How can a small helical protein grip a surface where aromatic rings and methionines lie among lysines, a glutamate and exposed backbone? It must cover the greasy groups without depriving the polar ones of partners. Here the target is an SRPBCC domain-containing protein from Actinomycetota, and the binder has 94 residues. All structures and outcomes below are computed, not measured.

Target: MSEPTVTVSISIHAPAKEVWEALTDPDDIKKYFMGATVKTDWQVGSPITWSGDWKGKAYQDKGEILAFEPEKKLSYSHWSPMGGTDDAPQNYHVVSVTLHDSGAHTDVTLTQSNLQGGITAADREHRGEYEKNWNSVLQGLKATVED

Starting binder: SSEAARYRAQMREIAEEMRATARAIDASSDSEEKEELAERLDDDLFRFLELLEALEAESDAGEEEEEEDRAFRFIFYMFFLYFMFYRQALALAR

Predicted complex (target, then binder):
Amino acid sequence: MSEPTVTVSISIHAPAKEVWEALTDPDDIKKYFMGATVKTDWQVGSPITWSGDWKGKAYQDKGEILAFEPEKKLSYSHWSPMGGTDDAPQNYHVVSVTLHDSGAHTDVTLTQSNLQGGITAADREHRGEYEKNWNSVLQGLKATVED
Amino acid sequence: SSEAARYRAQMREIAEEMRATARAIDASSDSEEKEELAERLDDDLFRFLELLEALEAESDAGEEEEEEDRAFRFIFYMFFLYFMFYRQALALAR
């Protein structure tokens, strides 16, 4: 596991249980994650897909569940054909979401790293955009949970 | 080819427009202005994708052009994510 290329965090005023439910409920995910339809059985080693449509163009990202620790940690690999790379391990990222329940709130930390390790030129060049996009996801998660 | 060069020139212009639009969205505090800017970004992103698909259908690149062409695909992907998450965040705030 290489060092993360992106780390973002947020504090959500809710117990870890409620944050976890929003992270793993397909209806909630659709609210904050691009309207995407998630399909997975949440078992480590099983596939996960994210499907959607934009202006009549269907898209599907895919990966594998790497960790599923209720109320504590969700991790998966991820690849999107929209970025123009081949479906090959060197083009996958790992996303890890960790929850720390502090009583009155839950601190959520999200990291992105490369599945095969290292830091690519694209990671360096686009780190700011990745951070901005993941911060938007965390803001959406917060809004969904605190709704 | 001359078509590929024309596509690249147009995409460079649209990428600059998209960057300017995204900066304007980030700087605005007016929700009506943000919605108008988001609609513009959506239109520019679709135009950019059409050009990108046309460019990718042309098999005429040297080494430097291949790098730029890959960069165009990644530019599309980053703005697509920005747009999609921005629109989602706006909907949740209502």

Each mutant is compared with the parent sequence, the best design so far. Replacements carry forward only when a mutant improves on it.

## Mutant 1

Binder Met78 touches target Glu129 and Tyr130, and binder Leu92 meets target Lys31, Tyr32 and Gly140. Does M78L with L92K strengthen or weaken binding?

Prediction: It is expected to weaken it. Leu78 trades target Tyr130 for His126, while Lys92 moves to target Ala143 and Thr144. Either shift may cost nonpolar packing.

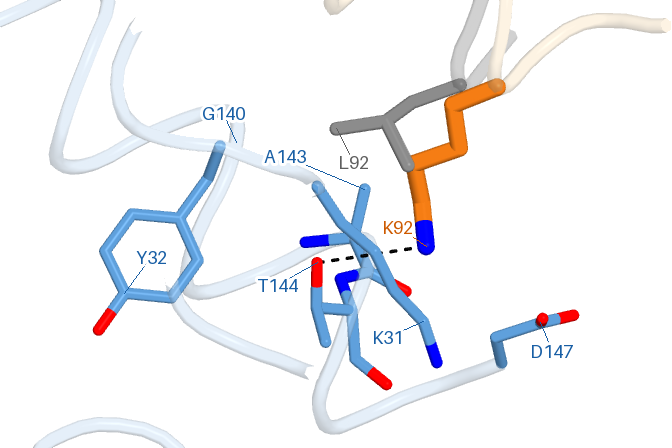
L92K near target Lys31, Tyr32 and Thr144, with the old side chain gray, the new orange and target residues blue. These views use one predicted model apiece and draw its polar contacts as dashes; only those that persist from model to model count as bonds in the text.

## Mutant 2

Binder Asp26 forms a salt bridge with target Lys132. Binder Phe80 nestles among target Met34, Trp54, Tyr59 and Met82, and its neighbour Leu81 also touches Met34. Are D26S, F80N and L81E together favourable?

Prediction: No, highly unfavourable. No reliable binding arrangement emerges, plausibly because polar groups now face a greasy patch.

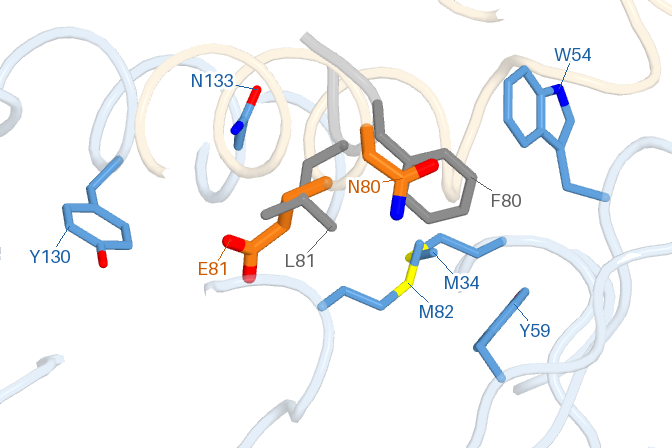
F80N and L81E, laid onto the parent's pose, near target Met34, Trp54 and Tyr59.

## Mutant 3

Binder Phe46 lies against target Trp54 and Lys55, and binder Tyr77 against target Ser80, Met82 and Gly83. Is complex formation favoured or disfavoured by F46Q with Y77I?

Prediction: Disfavoured. Gln46 keeps only Lys55 and Ile77 only Met82, suggesting that the rings cover this surface better.

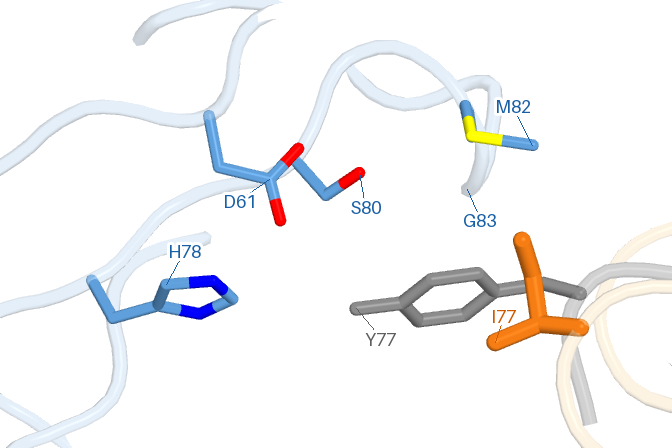
Y77I near target Ser80, Met82 and Gly83.

## Mutant 4

Binder Phe76 and Phe80 share target Trp54 and Met82, while binder Phe85 contacts target Phe33, Met34, Asn133 and Val137. Is binding preserved with F76Q, F80V and F85Y?

Prediction: No, modelled binding falls sharply. The binder's placement becomes uncertain, perhaps because the rings at 76 and 80 are gone.

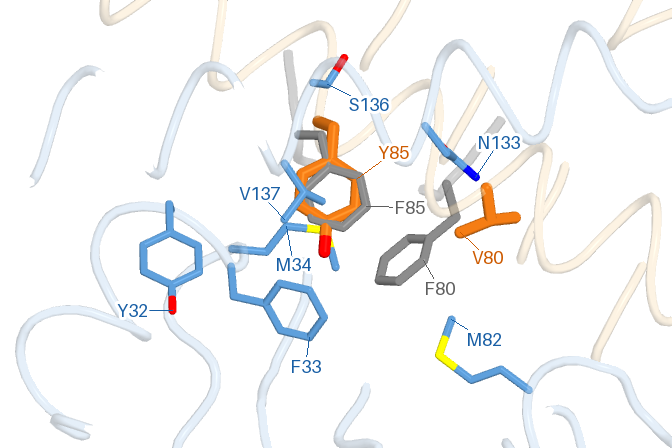
F85Y and F80V near target Phe33, Met34 and Met82.

## Mutant 5

Binder Asp42 hydrogen-bonds to target Trp54 and pairs with Lys55, while binder Leu49 touches target Lys57. With D42G and L49A, would binding get stronger?

Prediction: No, computed binding stays about the same. Gly42 has no lasting contact and Ala49 only grazes Trp54, so the original contacts appear dispensable.

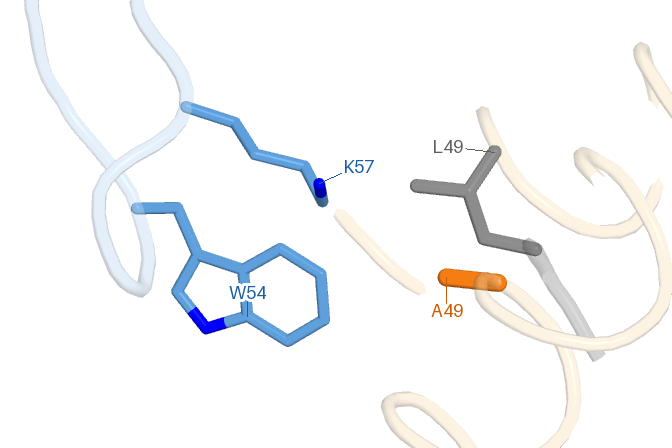
L49A near target Trp54 and Lys57.

## Mutant 6

Binder Leu45 and Phe80 both touch target Trp54, and binder Met78 meets target Glu129 and Tyr130. Do L45R, M78V and F80V strengthen binding?

Prediction: No, predicted binding gets much weaker, with no dependable arrangement of the complex. The valines may leave gaps, and arginine may be hard to bury.

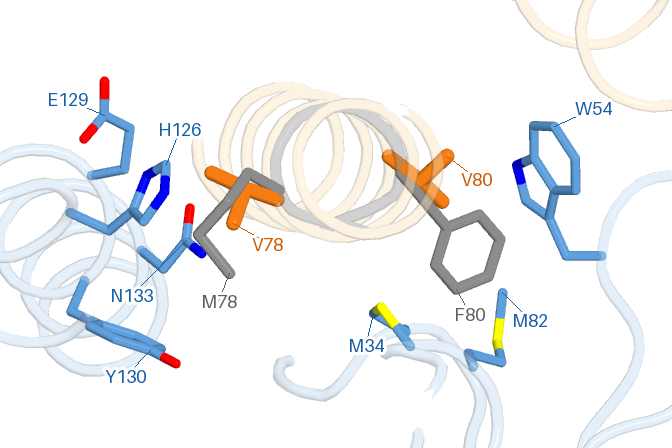
F80V and M78V near target Met34, Trp54 and Tyr130.

## Mutant 7

Binder Asp42 engages target Trp54 and Lys55, and binder Phe85 sits by target Met34 and Val137. Does D42Y with F85W strengthen or weaken binding?

Prediction: It is expected to weaken it greatly. Both positions keep their partners, although the Lys55 salt bridge goes. Mutant 5 tolerates that loss, so the contacts do not explain this drop.

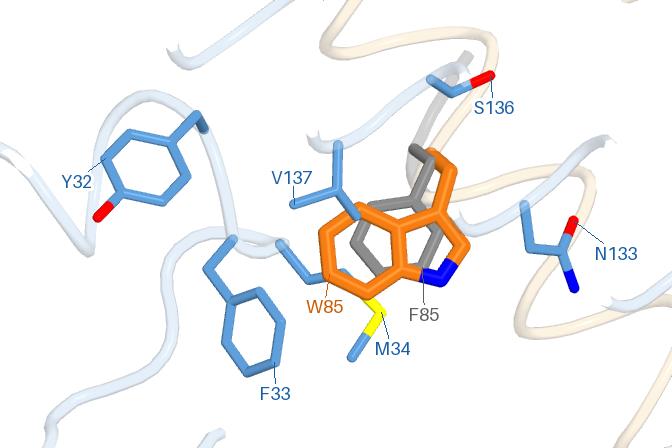
F85W near target Phe33, Met34 and Val137.

## Mutant 8

Binder Glu53 forms a salt bridge with target Lys57, and binder Phe80 spans target Met34, Trp54, Tyr59 and Met82. Is E53S with F80L a favourable change?

Prediction: No, unfavourable. The bridge disappears and Leu80 reaches only Trp54. Leucine is hydrophobic but probably too small here.

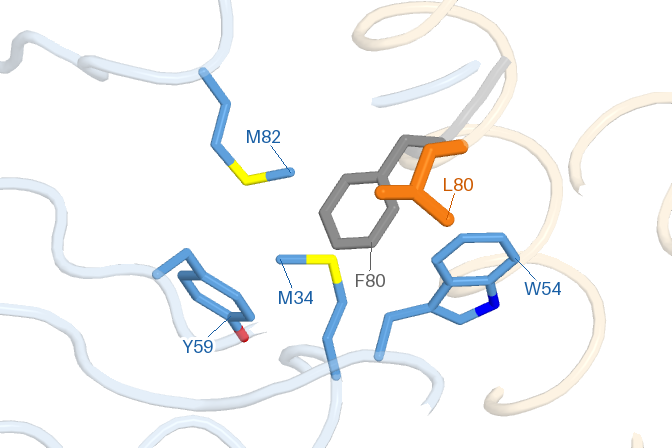
F80L near target Met34, Trp54, Tyr59 and Met82.

## Mutant 9

Binder Glu53 again starts paired with target Lys57, and binder Phe80 in its greasy patch. Is complex formation favoured or disfavoured by E53L with F80L?

Prediction: Disfavoured. Leu53 makes no lasting contact, and Leu80 again keeps only target Trp54. The costs of losing the bridge and the ring cannot be separated.

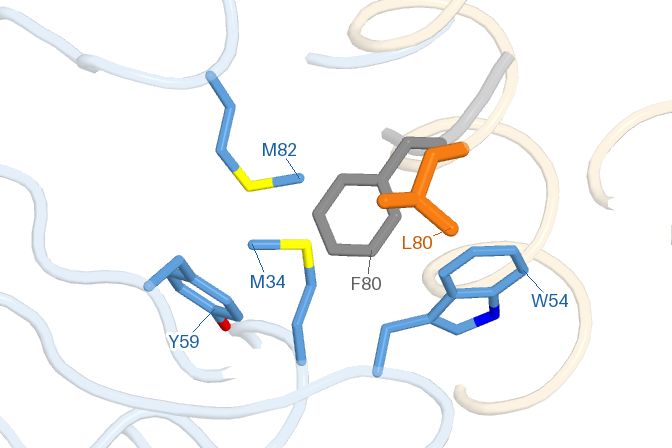
F80L beside target Met34, Trp54, Tyr59 and Met82.

## Mutant 10

Binder Asp26 pairs with target Lys132, binder Arg73 lies along target Met82, Gly83 and Gly84, and binder Phe85 touches target Asn133 among others. Is binding preserved with D26A, R73K and F85Y?

Prediction: No, modelled binding is reduced. Ala26 loses the bridge, Lys73 keeps only Gly84, and Tyr85 trades Asn133 for target Ser136. Any of these could contribute.

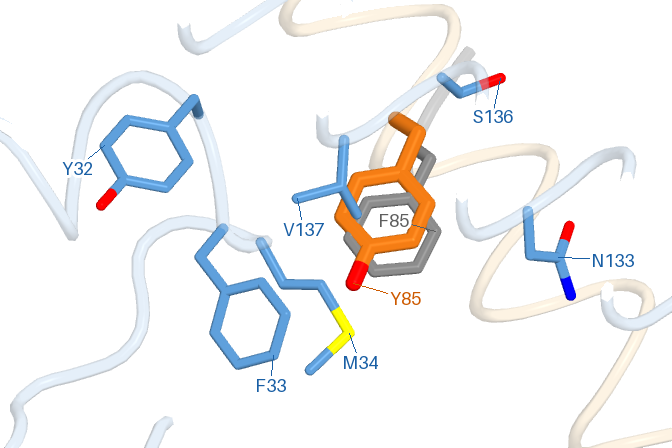
F85Y near target Met34, Asn133 and Ser136.

## Mutant 11

Binder Asp26 pairs with target Lys132, and binder Leu45 rests against target Trp54. With D26W and L45F, would binding get stronger?

Prediction: No, it is expected to weaken greatly. Trp26 finds no steady partner. Phe45 still meets Trp54, but binder Asp42 loses its hydrogen bond there. Crowding is possible, though the contacts hardly explain so large a loss.

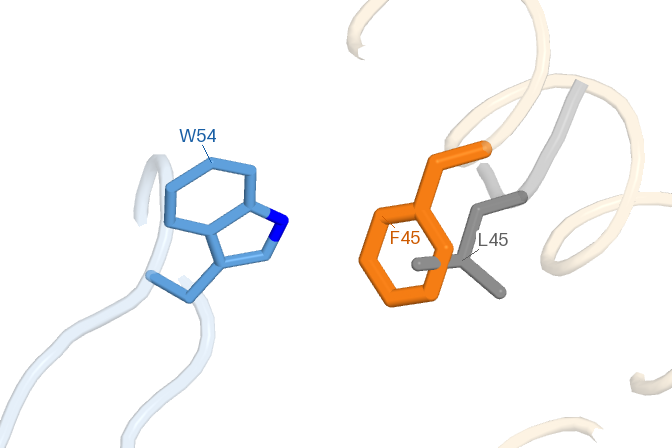
L45F beside target Trp54.

## Mutant 12

Binder Phe46 touches target Trp54 and Lys55, and binder Phe76 touches target Trp54 and Met82. Does F46W with F76Q strengthen binding?

Prediction: No, computed binding gets much weaker. Trp46 keeps only Lys55 and Gln76 disengages, probably leaving Trp54 poorly covered.

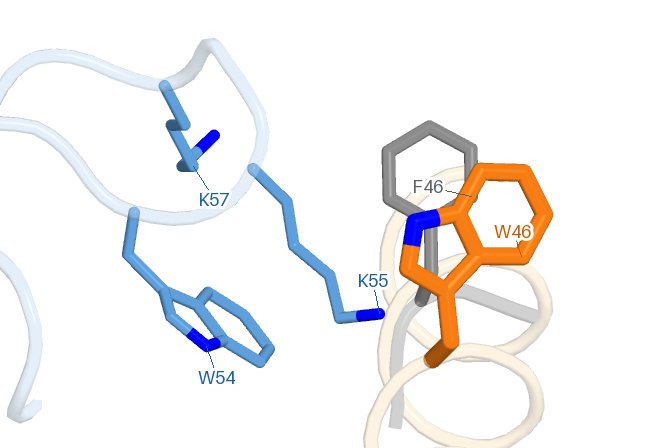
F46W near target Trp54, Lys55 and Lys57.

## Mutant 13

Binder Phe46 meets target Trp54 and Lys55, and binder Tyr77 meets target Ser80, Met82 and Gly83. Does F46W with Y77H strengthen or weaken binding?

Prediction: Neither; predicted binding stays about the same. Trp46 adds target Lys57, and His77 loses only Ser80. Tryptophan can be tolerated at 46, which casts suspicion on F76Q in mutant 12.

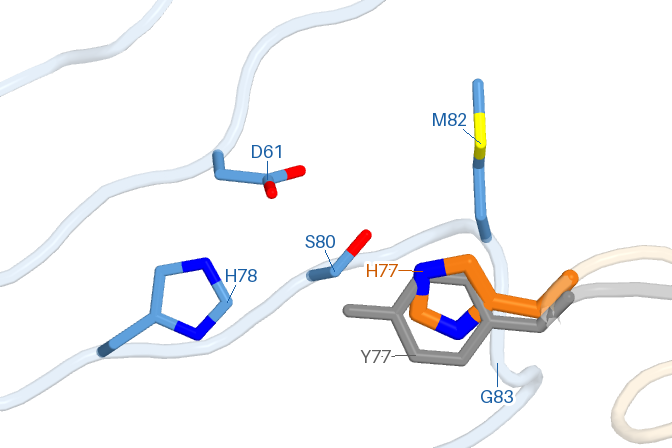
Y77H near target Ser80, Met82 and Gly83.

## Mutant 14

Binder Phe76 covers target Trp54 and Met82, and binder Leu81 touches target Met34. Would you call F76Y with L81S favourable?

Prediction: Neutral, neither favourable nor harmful. Tyr76 keeps the same partners, while Ser81 just brushes target Asn133. Either ring seems to serve at 76.

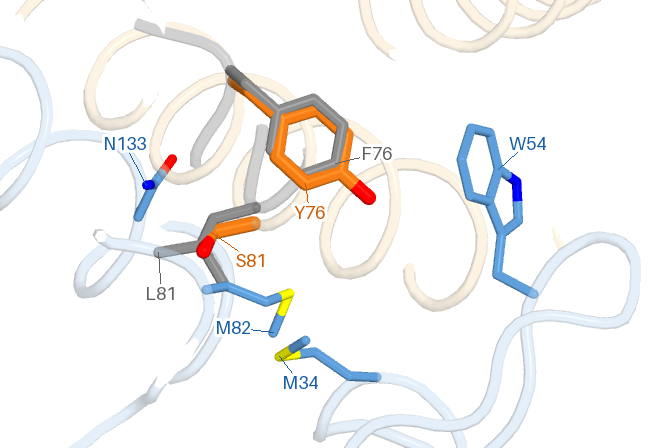
F76Y and L81S near target Met34, Trp54, Met82 and Asn133.

## Mutant 15

Binder Arg73 follows the target from Met82 to Gly84, and binder Phe85 contacts target Phe33, Met34, Asn133 and Val137. Is complex formation favoured or disfavoured by R73H with F85Y?

Prediction: Favoured, and this becomes the parent sequence. His73 keeps only Gly84, while Tyr85 adds target Ser136. Binder Gln88 shifts its hydrogen bonds from the backbone of target Lys30 and Lys31 to that of Tyr32 and Phe33. Unlike in mutant 10, Tyr85 retains Asn133, so its value may depend on the accompanying replacements.

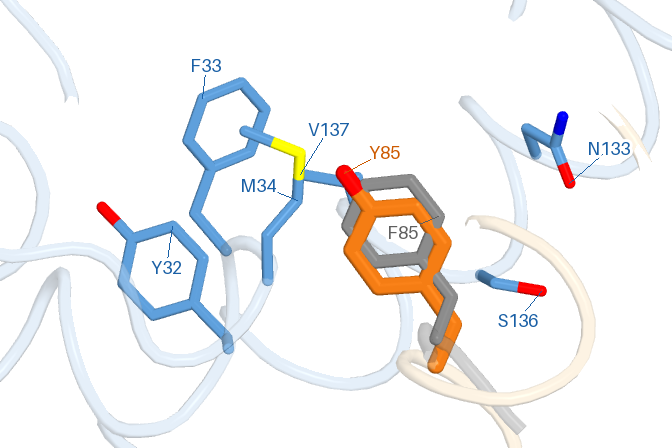
F85Y near target Phe33, Asn133 and Ser136.

## Mutant 16

Binder Asp26 pairs with target Lys132, binder Asp42 engages target Trp54 and Lys55, and binder Tyr85 lies between the target's Met34 loop and Val137 helix. Is binding preserved with D26N, D42E and Y85Q?

Prediction: Modelled binding is preserved and improved, and all three replacements carry forward. Asn26 disengages, and Glu42 keeps its partners without the salt bridge. Gln85 hydrogen-bonds to the backbone of target Tyr32 and Met34 while still touching Val137. Its amide may suit that backbone better than a ring does, though its effect is not isolated.

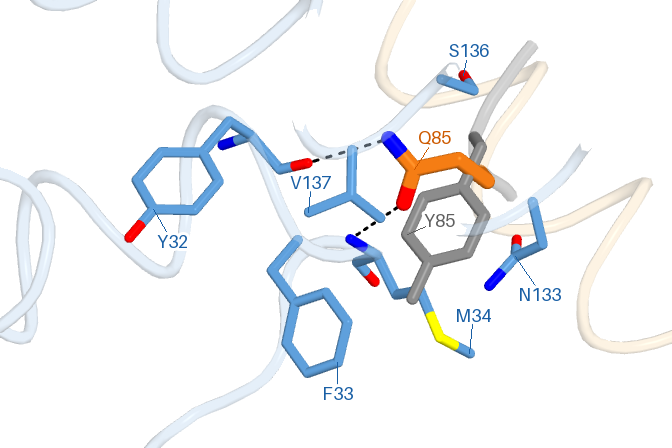
Y85Q near target Tyr32, Met34 and Val137.

## Mutant 17

Binder Leu81 touches target Met34, while binder Tyr82 now lacks a steady partner. Does L81F with Y82R strengthen binding?

Prediction: Yes, computed binding strengthens, and both replacements are kept. Phe81 reaches target Phe33, Met34, Asn133 and Val137, the patch once covered by the ring at 85. Arg82 forms a salt bridge with target Glu129 and hydrogen-bonds to its backbone and to Asn133. Together these gains seem to outweigh the nearby positive charge of target Lys132.

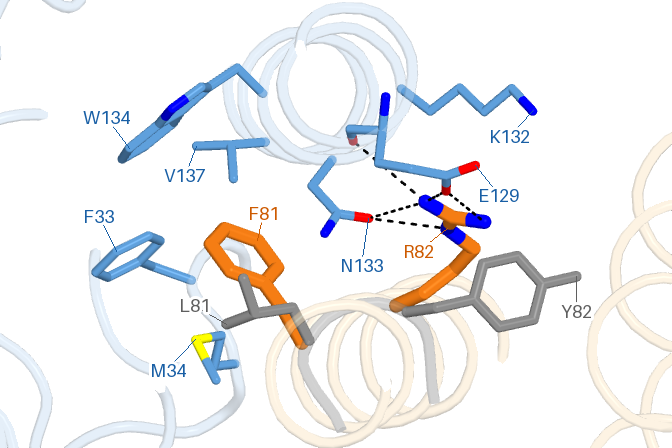
L81F and Y82R near target Phe33, Glu129, Lys132 and Asn133.

## The resulting design

Mutant 17 is the best overall and is predicted to bind far better than the start. It carries D26N, D42E, R73H, L81F, Y82R and F85Q.

Final binder: SSEAARYRAQMREIAEEMRATARAINASSDSEEKEELAERLEDDLFRFLELLEALEAESDAGEEEEEEDRAFHFIFYMFFFRFMQYRQALALAR

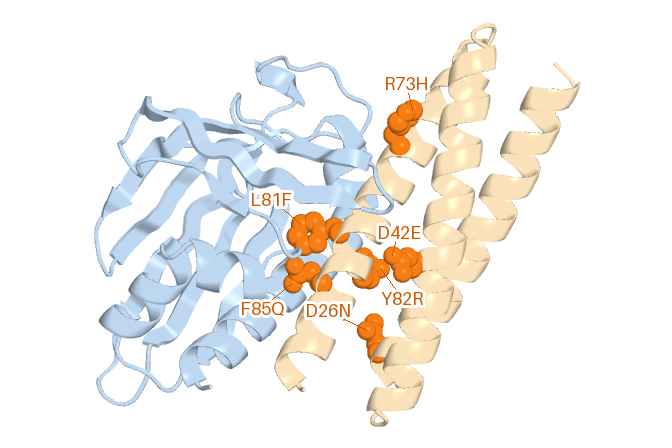
The final complex, with the target pale blue, the binder pale orange and side chains that differ from the start as orange spheres.

Because replacements always come in groups, lessons about single positions are inferences. The predictions favour an aromatic core on the binder's third helix: Phe80 and either phenylalanine or tyrosine at 76 against target Trp54 and Met82, with binder Phe81 over target Phe33 and Met34. Binder Leu45, Met78 and rings at 46 and 77 support that core.

Beside it, they favour polar groups with partners: binder Gln85 for the target backbone around Met34, and binder Arg82 for target Glu129 and Asn133. The starting salt bridges from binder positions 26 and 42 appear expendable. The predictions argue against shrinking Phe80, putting glutamine at 76, or adding aromatic bulk in the combinations D26W with L45F and D42Y with F85W.